The target was a GmrSD restriction endonuclease N-terminal domain-containing protein from Helicobacter pylori.

Target sequence: MVVAKNEDNKKLYDIIDGQQRTTTIFMLLHVLASKQNEKDKQETRKYLYQKGELKLEVAPQNQSFFKTLLEAAEKENISHCEKDADTEGKQNLFEVLKAILDKVSKLSEEGVNERLEALLKMVLMRLE

The starting design was a 92-residue minibinder: NLEELRKKMRELFKKYGGEELLEKFDDMFDLLIAMIEGEKIPSKKQVDLLINFIDIKLELEDEIRKLADSEERKEAFKLLEDFFSIFPSLFQ

The site was a helical surface where hydrophobic target residues, including Ile25, Leu28, Ile100 and Met122, lay among charged ones such as Lys103, Arg115, Lys121 and Arg126. The binder met it mainly with its third and fourth helices. Each step mutated the best binder so far, called the template. All structures and outcomes here are model predictions, so experiments might show something different.

## Step 1: V47I, D48S and I51G

Combining V47I, D48S and I51G ranked far lower than the starting design, which remained the template. In the third helix, Val47 had packed against target Ala99 and Ile100, Asp48 had formed a salt bridge with target Lys103, and Ile51 had touched target Leu28 and Lys103. The variant could not be placed reliably. Lost packing, lost charge or crowding could each have contributed.

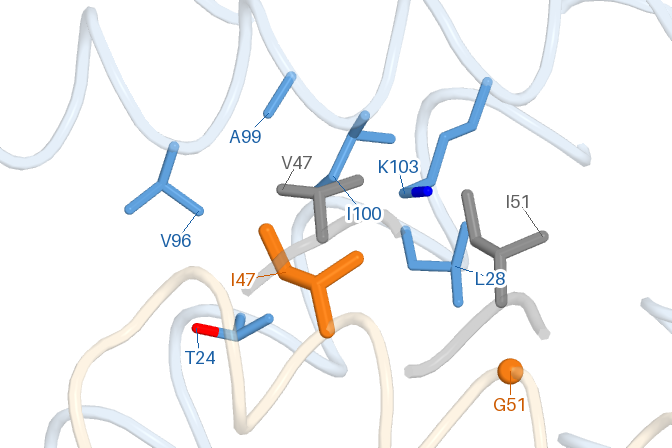
V47I and I51G near target Leu28, Ala99, Ile100 and Lys103, with old side chains gray, new ones orange and target residues blue. Here and below, any dashes link polar atoms that lie close in one sampled model; only those that persist from model to model count as bonds in the text.

## Step 2: E81K

E81K underperformed in silico and was dropped. Glu81, in the fourth helix, had packed against target Met125 and formed a salt bridge with target Lys121. Lysine made no lasting contact, and binder Ser85 and Phe91 lost packing too. The charge reversal probably turned attraction into repulsion.

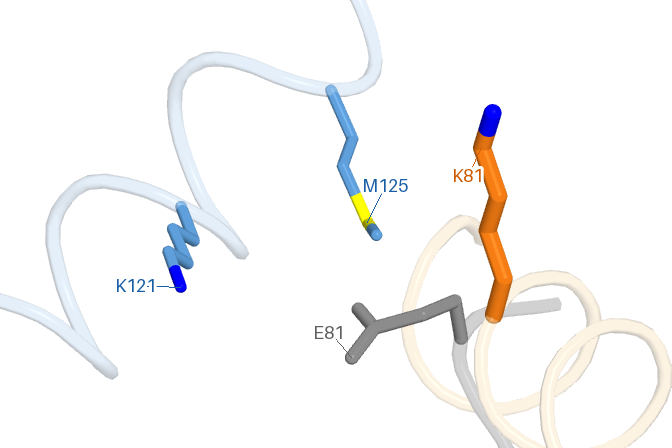
E81K with target Lys121 and Met125.

## Step 3: S43L

S43L ranked higher and became the template. Ser43, early in the third helix, had hydrogen-bonded to target Asn92. Leucine instead lay against target Gln20, Asn92, Glu95 and Val96, suggesting that covering this patch was worth more than the hydrogen bond.

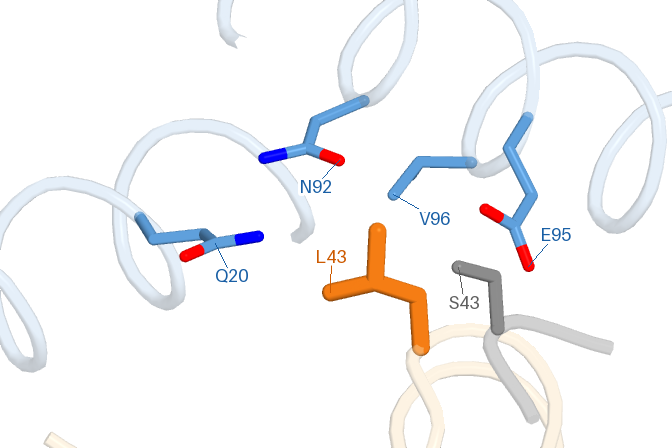
S43L with target Gln20, Asn92, Glu95 and Val96.

## Step 4: D55N

With D55N the ranking stayed about level, so the template was kept. The salt bridge from binder Asp55 to target Arg115 became a hydrogen bond. A neutral polar partner apparently served that arginine about as well.

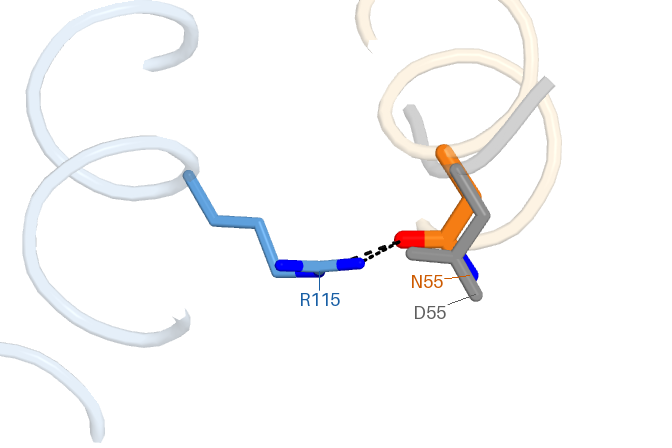
D55N with target Arg115.

## Step 5: D55N, K57Y and E81K

Together, D55N, K57Y and E81K ranked lower and were discarded. Asn55 again hydrogen-bonded to target Arg115. Tyr57 reached target Ala118, where lysine had held no stable contact, and Lys81 traded a faint touch on target Lys121 for packing on Met125. Binder Glu61 gained a salt bridge to target Lys121. Since D55N alone had been neutral, suspicion fell on the other two.

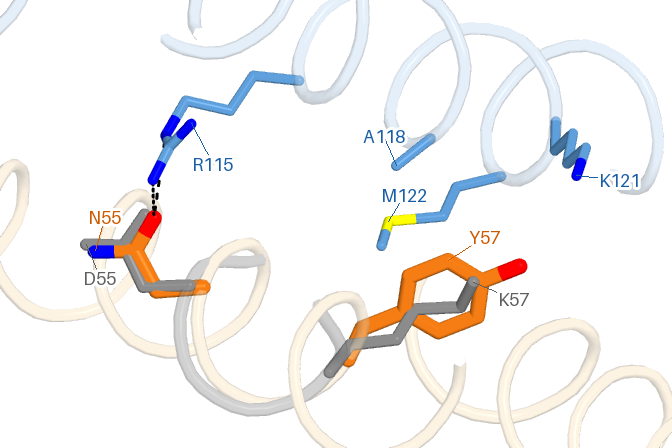
K57Y and D55N with target Arg115, Ala118, Lys121 and Met122.

## Step 6: Q46T, L50M and N52L

The Q46T, L50M and N52L variant underperformed badly in silico and was set aside. Binder Leu50 had rested on target Ile25 and Leu28, whereas methionine lay on Thr24 and Ile25. Positions 46 and 52 lost their faint contacts with target Arg21 and Lys103. Packing changed elsewhere too, with binder Val47 leaving target Val96, so the cause remained unresolved.

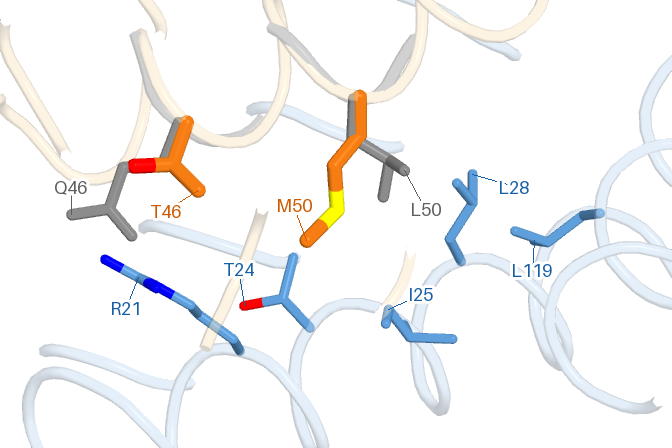
L50M and Q46T with target Arg21, Thr24, Ile25 and Leu28.

## Step 7: L43I, I54T and Q92R

L43I, I54T and Q92R ranked much lower, leaving the template unchanged. No dependable binding arrangement emerged. Binder Leu43 had covered the patch around target Val96, Ile54 had packed on target Arg115, Leu119 and Met122, and the terminal Gln92 had hydrogen-bonded to target Thr22. A smaller, polar threonine or an arginine among target arginines could each have hurt, as could the reshaping at 43.

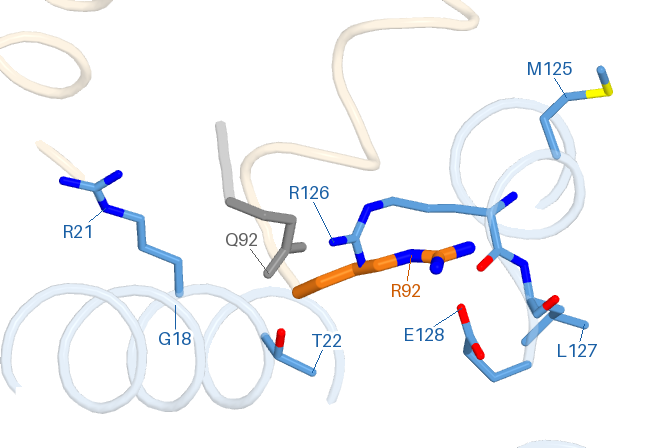
Q92R, laid onto the earlier design's pose, with target Arg21, Thr22 and Arg126.

## Step 8: L58H

On its own, L58H ranked far lower and was rejected. Binder Leu58 had leaned on target Glu114 and Arg115, and the histidine variant had no reliable placement. Although charged at their tips, those target side chains have carbon stems, which probably suit an aliphatic neighbor better than a polar ring.

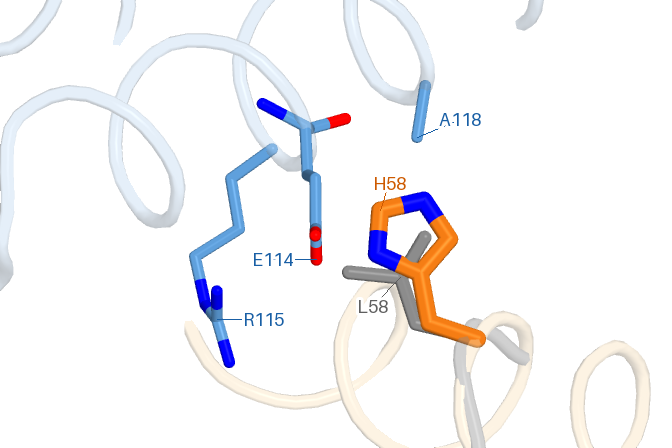
L58H, laid onto the earlier design's pose, with target Glu114, Arg115 and Ala118.

## Step 9: E81K

Tried alone on the S43L template, E81K underperformed by a wide margin in silico and was not kept. Glu81 had only grazed target Lys121 here, lysine found no stable partner, and binder Pro88 left target Met122. These small contact changes hardly explained the drop, though longer-range repulsion might.

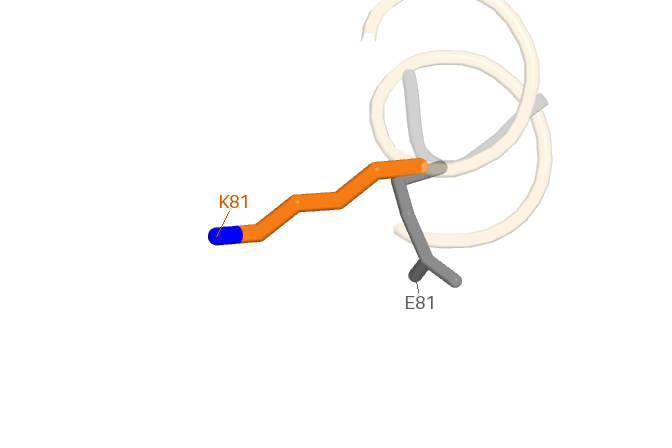
E81K, with the old binder laid onto the new pose and no target residue close enough to draw.

## Step 10: M35L, L58I and P88I

The combination of M35L, L58I and P88I outperformed the template in silico and replaced it. Ile58 kept target Glu114 and Arg115 and added Ala118. Ile88, in the fourth helix, kept target Met122 and Arg126 and added Ile25. Leu35, in the second helix, only brushed target Arg21, where methionine had packed. Binder Lys57 also settled onto target Met122, and Glu81 onto target Lys121 and Met125. Broader hydrophobic contact may explain the gain, but no mutation was isolated.

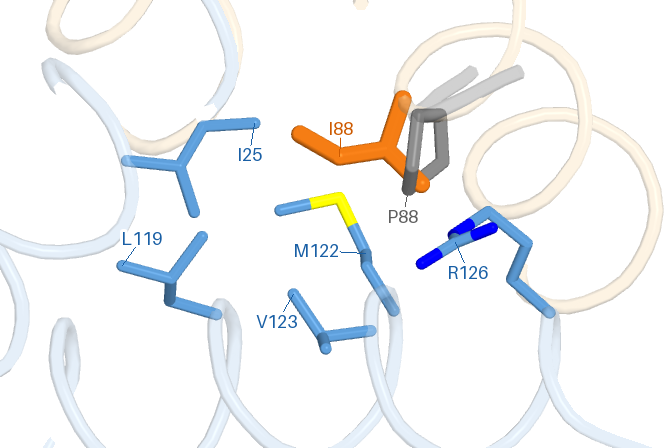
P88I with target Ile25, Met122 and Arg126.

## Step 11: K57Y

K57Y ranked lower, and lysine stayed. Lys57 had packed on target Met122, whereas tyrosine lay on Ala118. Binder Glu61 gained a salt bridge to target Lys121, but Ser89 lost target Arg126. The rigid ring may have fitted this spot less well than a flexible chain.

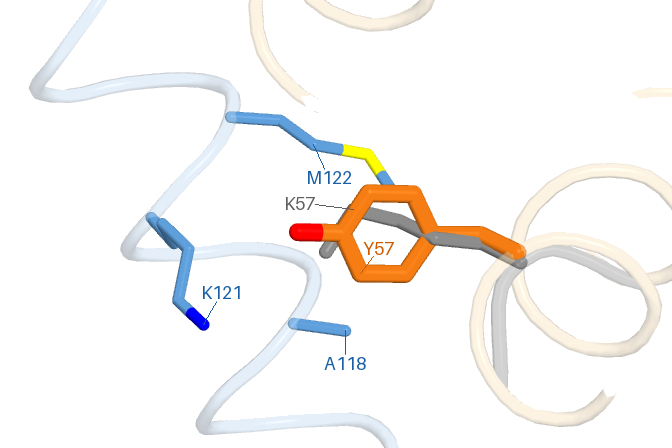
K57Y with target Ala118, Lys121 and Met122.

## Step 12: Q46E, D55N and F91Y

Making Q46E, D55N and F91Y sent the design far lower in the ranking, and none was retained. Position 46 still only skimmed target Arg21, and Asn55 swapped the salt bridge with target Arg115 for a hydrogen bond. Tyr91 kept phenylalanine's packing on target Arg21 and Ile25 and added Arg126, where its backbone hydrogen bond also moved from Arg21. Binder Ile51 left target Leu28, and Ile54 and Lys57 left target Met122, possibly the costlier changes.

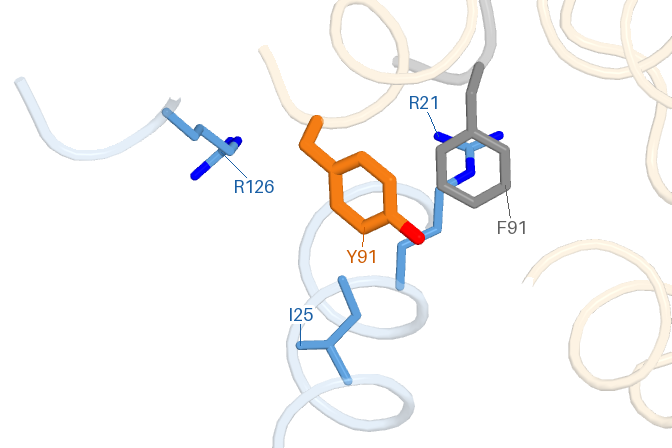
F91Y, with the old binder laid onto the new pose, near target Arg21, Ile25 and Arg126.

## Step 13: D30N, Q46E and E81K

D30N, Q46E and E81K underperformed heavily in silico, so the template stood. Position 30 had no lasting target contact before or after, and Glu46 brushed target Gln20 as well as Arg21. Lys81 kept target Met125 but lost Lys121, while binder Ile51, Phe84 and Ile88 all lost hydrophobic contacts. Earlier steps made E81K a likely contributor.

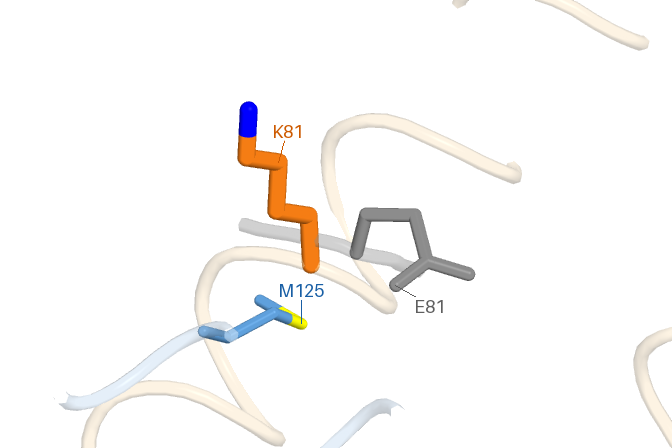
E81K, with the old binder laid onto the new pose, near target Met125.

## Step 14: L43H, N52Y and F91G

A variant carrying L43H, N52Y and F91G ranked much lower and went no further. His43 hydrogen-bonded to target Gln20 and Asn92 and kept Val96, but lost Glu95. Tyr52 lost asparagine's faint touch on target Lys103. Gly91 gave up the ring that had packed on target Arg21 and Ile25. The binder shifted, perhaps partly for lack of that ring.

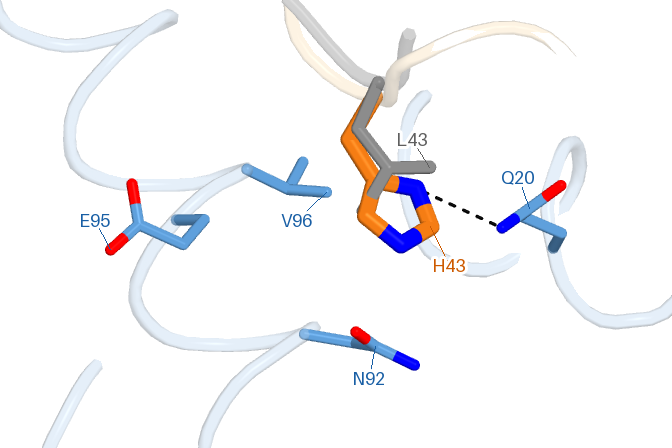
L43H with target Gln20, Asn92, Glu95 and Val96.

## Step 15: L43H, D82E and Q92E

L43H with D82E and Q92E also ranked far lower and was dropped. His43 again lost target Glu95, and binder Val47 left target Val96. Position 82 still barely reached target Met125. Glu92 stayed on target Ile25 but exchanged its hydrogen bond with Arg126 for bonds to Met1, Arg21 and Thr22. The added polar contacts apparently did not offset the losses.

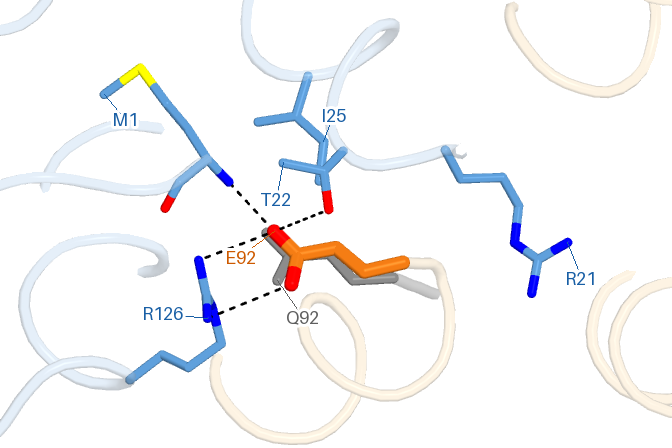
Q92E with target Met1, Arg21, Thr22, Ile25 and Arg126.

## Step 16: K44I, I58K and S85R

The template was retained after K44I, I58K and S85R underperformed severely in silico. The variant's position on the target was uncertain. Binder Lys44 had only grazed target Ala99, and Ser85 had lightly touched target Met122, Met125 and Arg126. Ile58 had packed on target Glu114, Arg115 and Ala118. Both new positive charges were introduced near target arginines, a plausible source of repulsion.

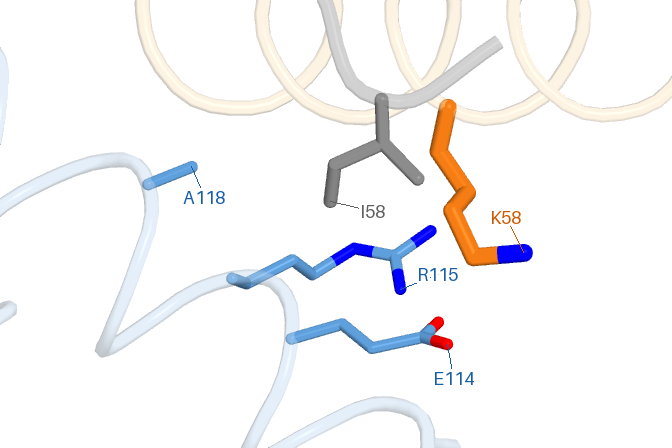
I58K with target Glu114, Arg115 and Ala118.

## Step 17: I51M, D55Q and I88S

I51M, D55Q and I88S roughly matched the template in silico without replacing it. Met51 preserved packing on target Leu28 and Lys103, and Gln55 hydrogen-bonded to target Arg115 in place of the salt bridge. Ser88 kept target Arg126 but lost Ile25 and Met122. The binder shifted and its Phe87 reached target Ile25, which may have compensated.

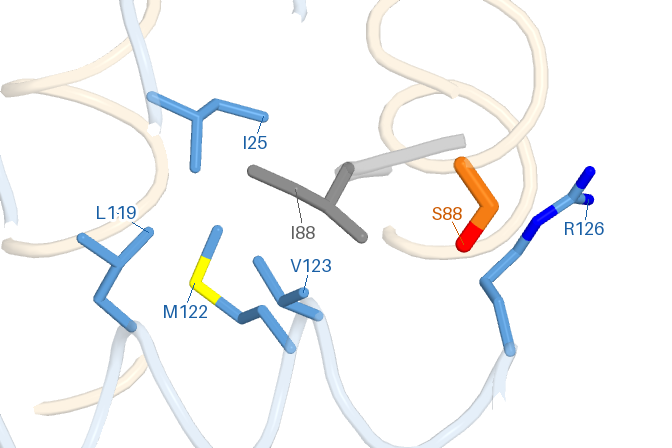
I88S with target Ile25, Met122 and Arg126.

## Step 18: V47I, K57E and Q92F

Far lower in the ranking came V47I, K57E and Q92F, which were not carried forward. Binder Val47 had fitted against target Val96, Ala99 and Ile100, Lys57 had packed on target Met122, and Gln92 had touched target Ile25 and hydrogen-bonded to Arg126. Without a trustworthy model of the new complex, crowding, charge reversal and a lost hydrogen bond all remained possible causes.

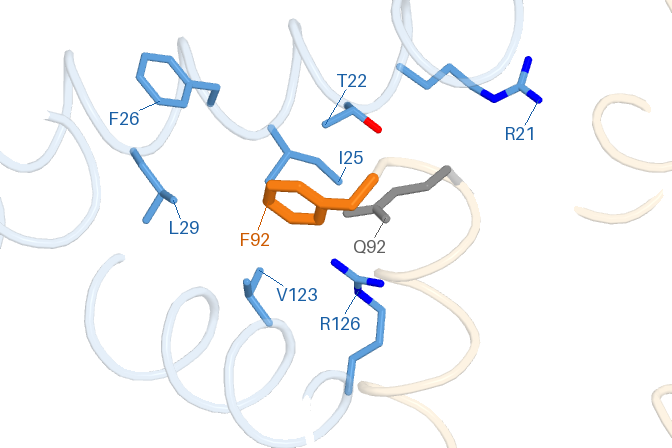
Q92F, laid onto the earlier design's pose, with target Arg21, Ile25 and Arg126.

## Step 19: I51F

I51F ranked far lower, and isoleucine was kept. Phenylalanine retained target Leu28 and Lys103 and added Val104, but binder Val47, Ile54 and Glu81 lost target Val96, Met122 and Lys121, respectively. The bulky ring probably disturbed the seating of the helix.

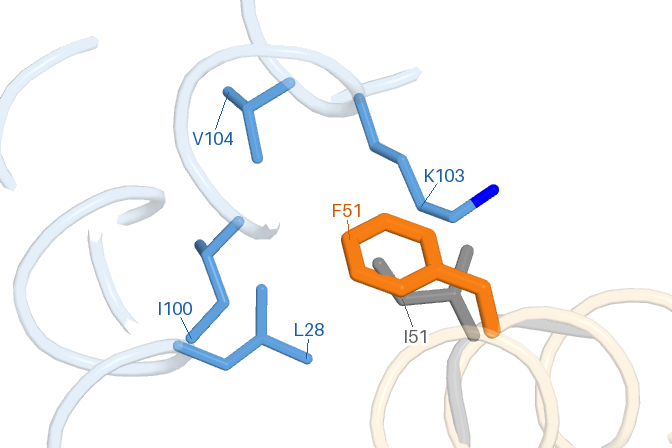
I51F with target Leu28, Ile100, Lys103 and Val104.

## The final design

The best design came from step 10 and carried M35L, S43L, L58I and P88I. It ranked far higher than the start, with a confidently predicted interface.

Final sequence: NLEELRKKMRELFKKYGGEELLEKFDDMFDLLIALIEGEKIPLKKQVDLLINFIDIKIELEDEIRKLADSEERKEAFKLLEDFFSIFISLFQ

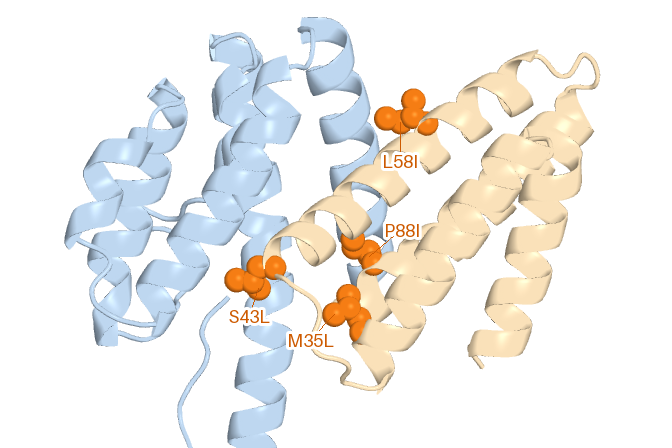
The whole final complex, with the target pale blue, the binder pale orange and side chains that differ from the start as orange spheres.

## What this target wants

The predictions favored an aliphatic stripe along the binder's third helix. Leu43 covered the patch at target Val96 and was the only improvement isolated. Val47, Leu50, Ile51 and Ile54 met target Ile100, Ile25, Leu28 and Met122, and Ile58 lay against target Glu114, Arg115 and Ala118. From the fourth helix, Phe84, Ile88 and Phe91 added packing around target Met122 and Ile25, although serine at 88 and methionine at 51 were tolerated in one combination.

Around that core, the favored design paired binder Asp48 with target Lys103, placed Glu81 by target Lys121 and hydrogen-bonded Gln92 to target Arg126. Binder position 55 accepted an acid or an amide facing target Arg115. The clearest things to avoid in the binder were lysine at 81, phenylalanine at 51, histidine at 58 and, less severely, tyrosine at 57. Overall, the predictions favored side chains that added contact while preserving the packing already in place.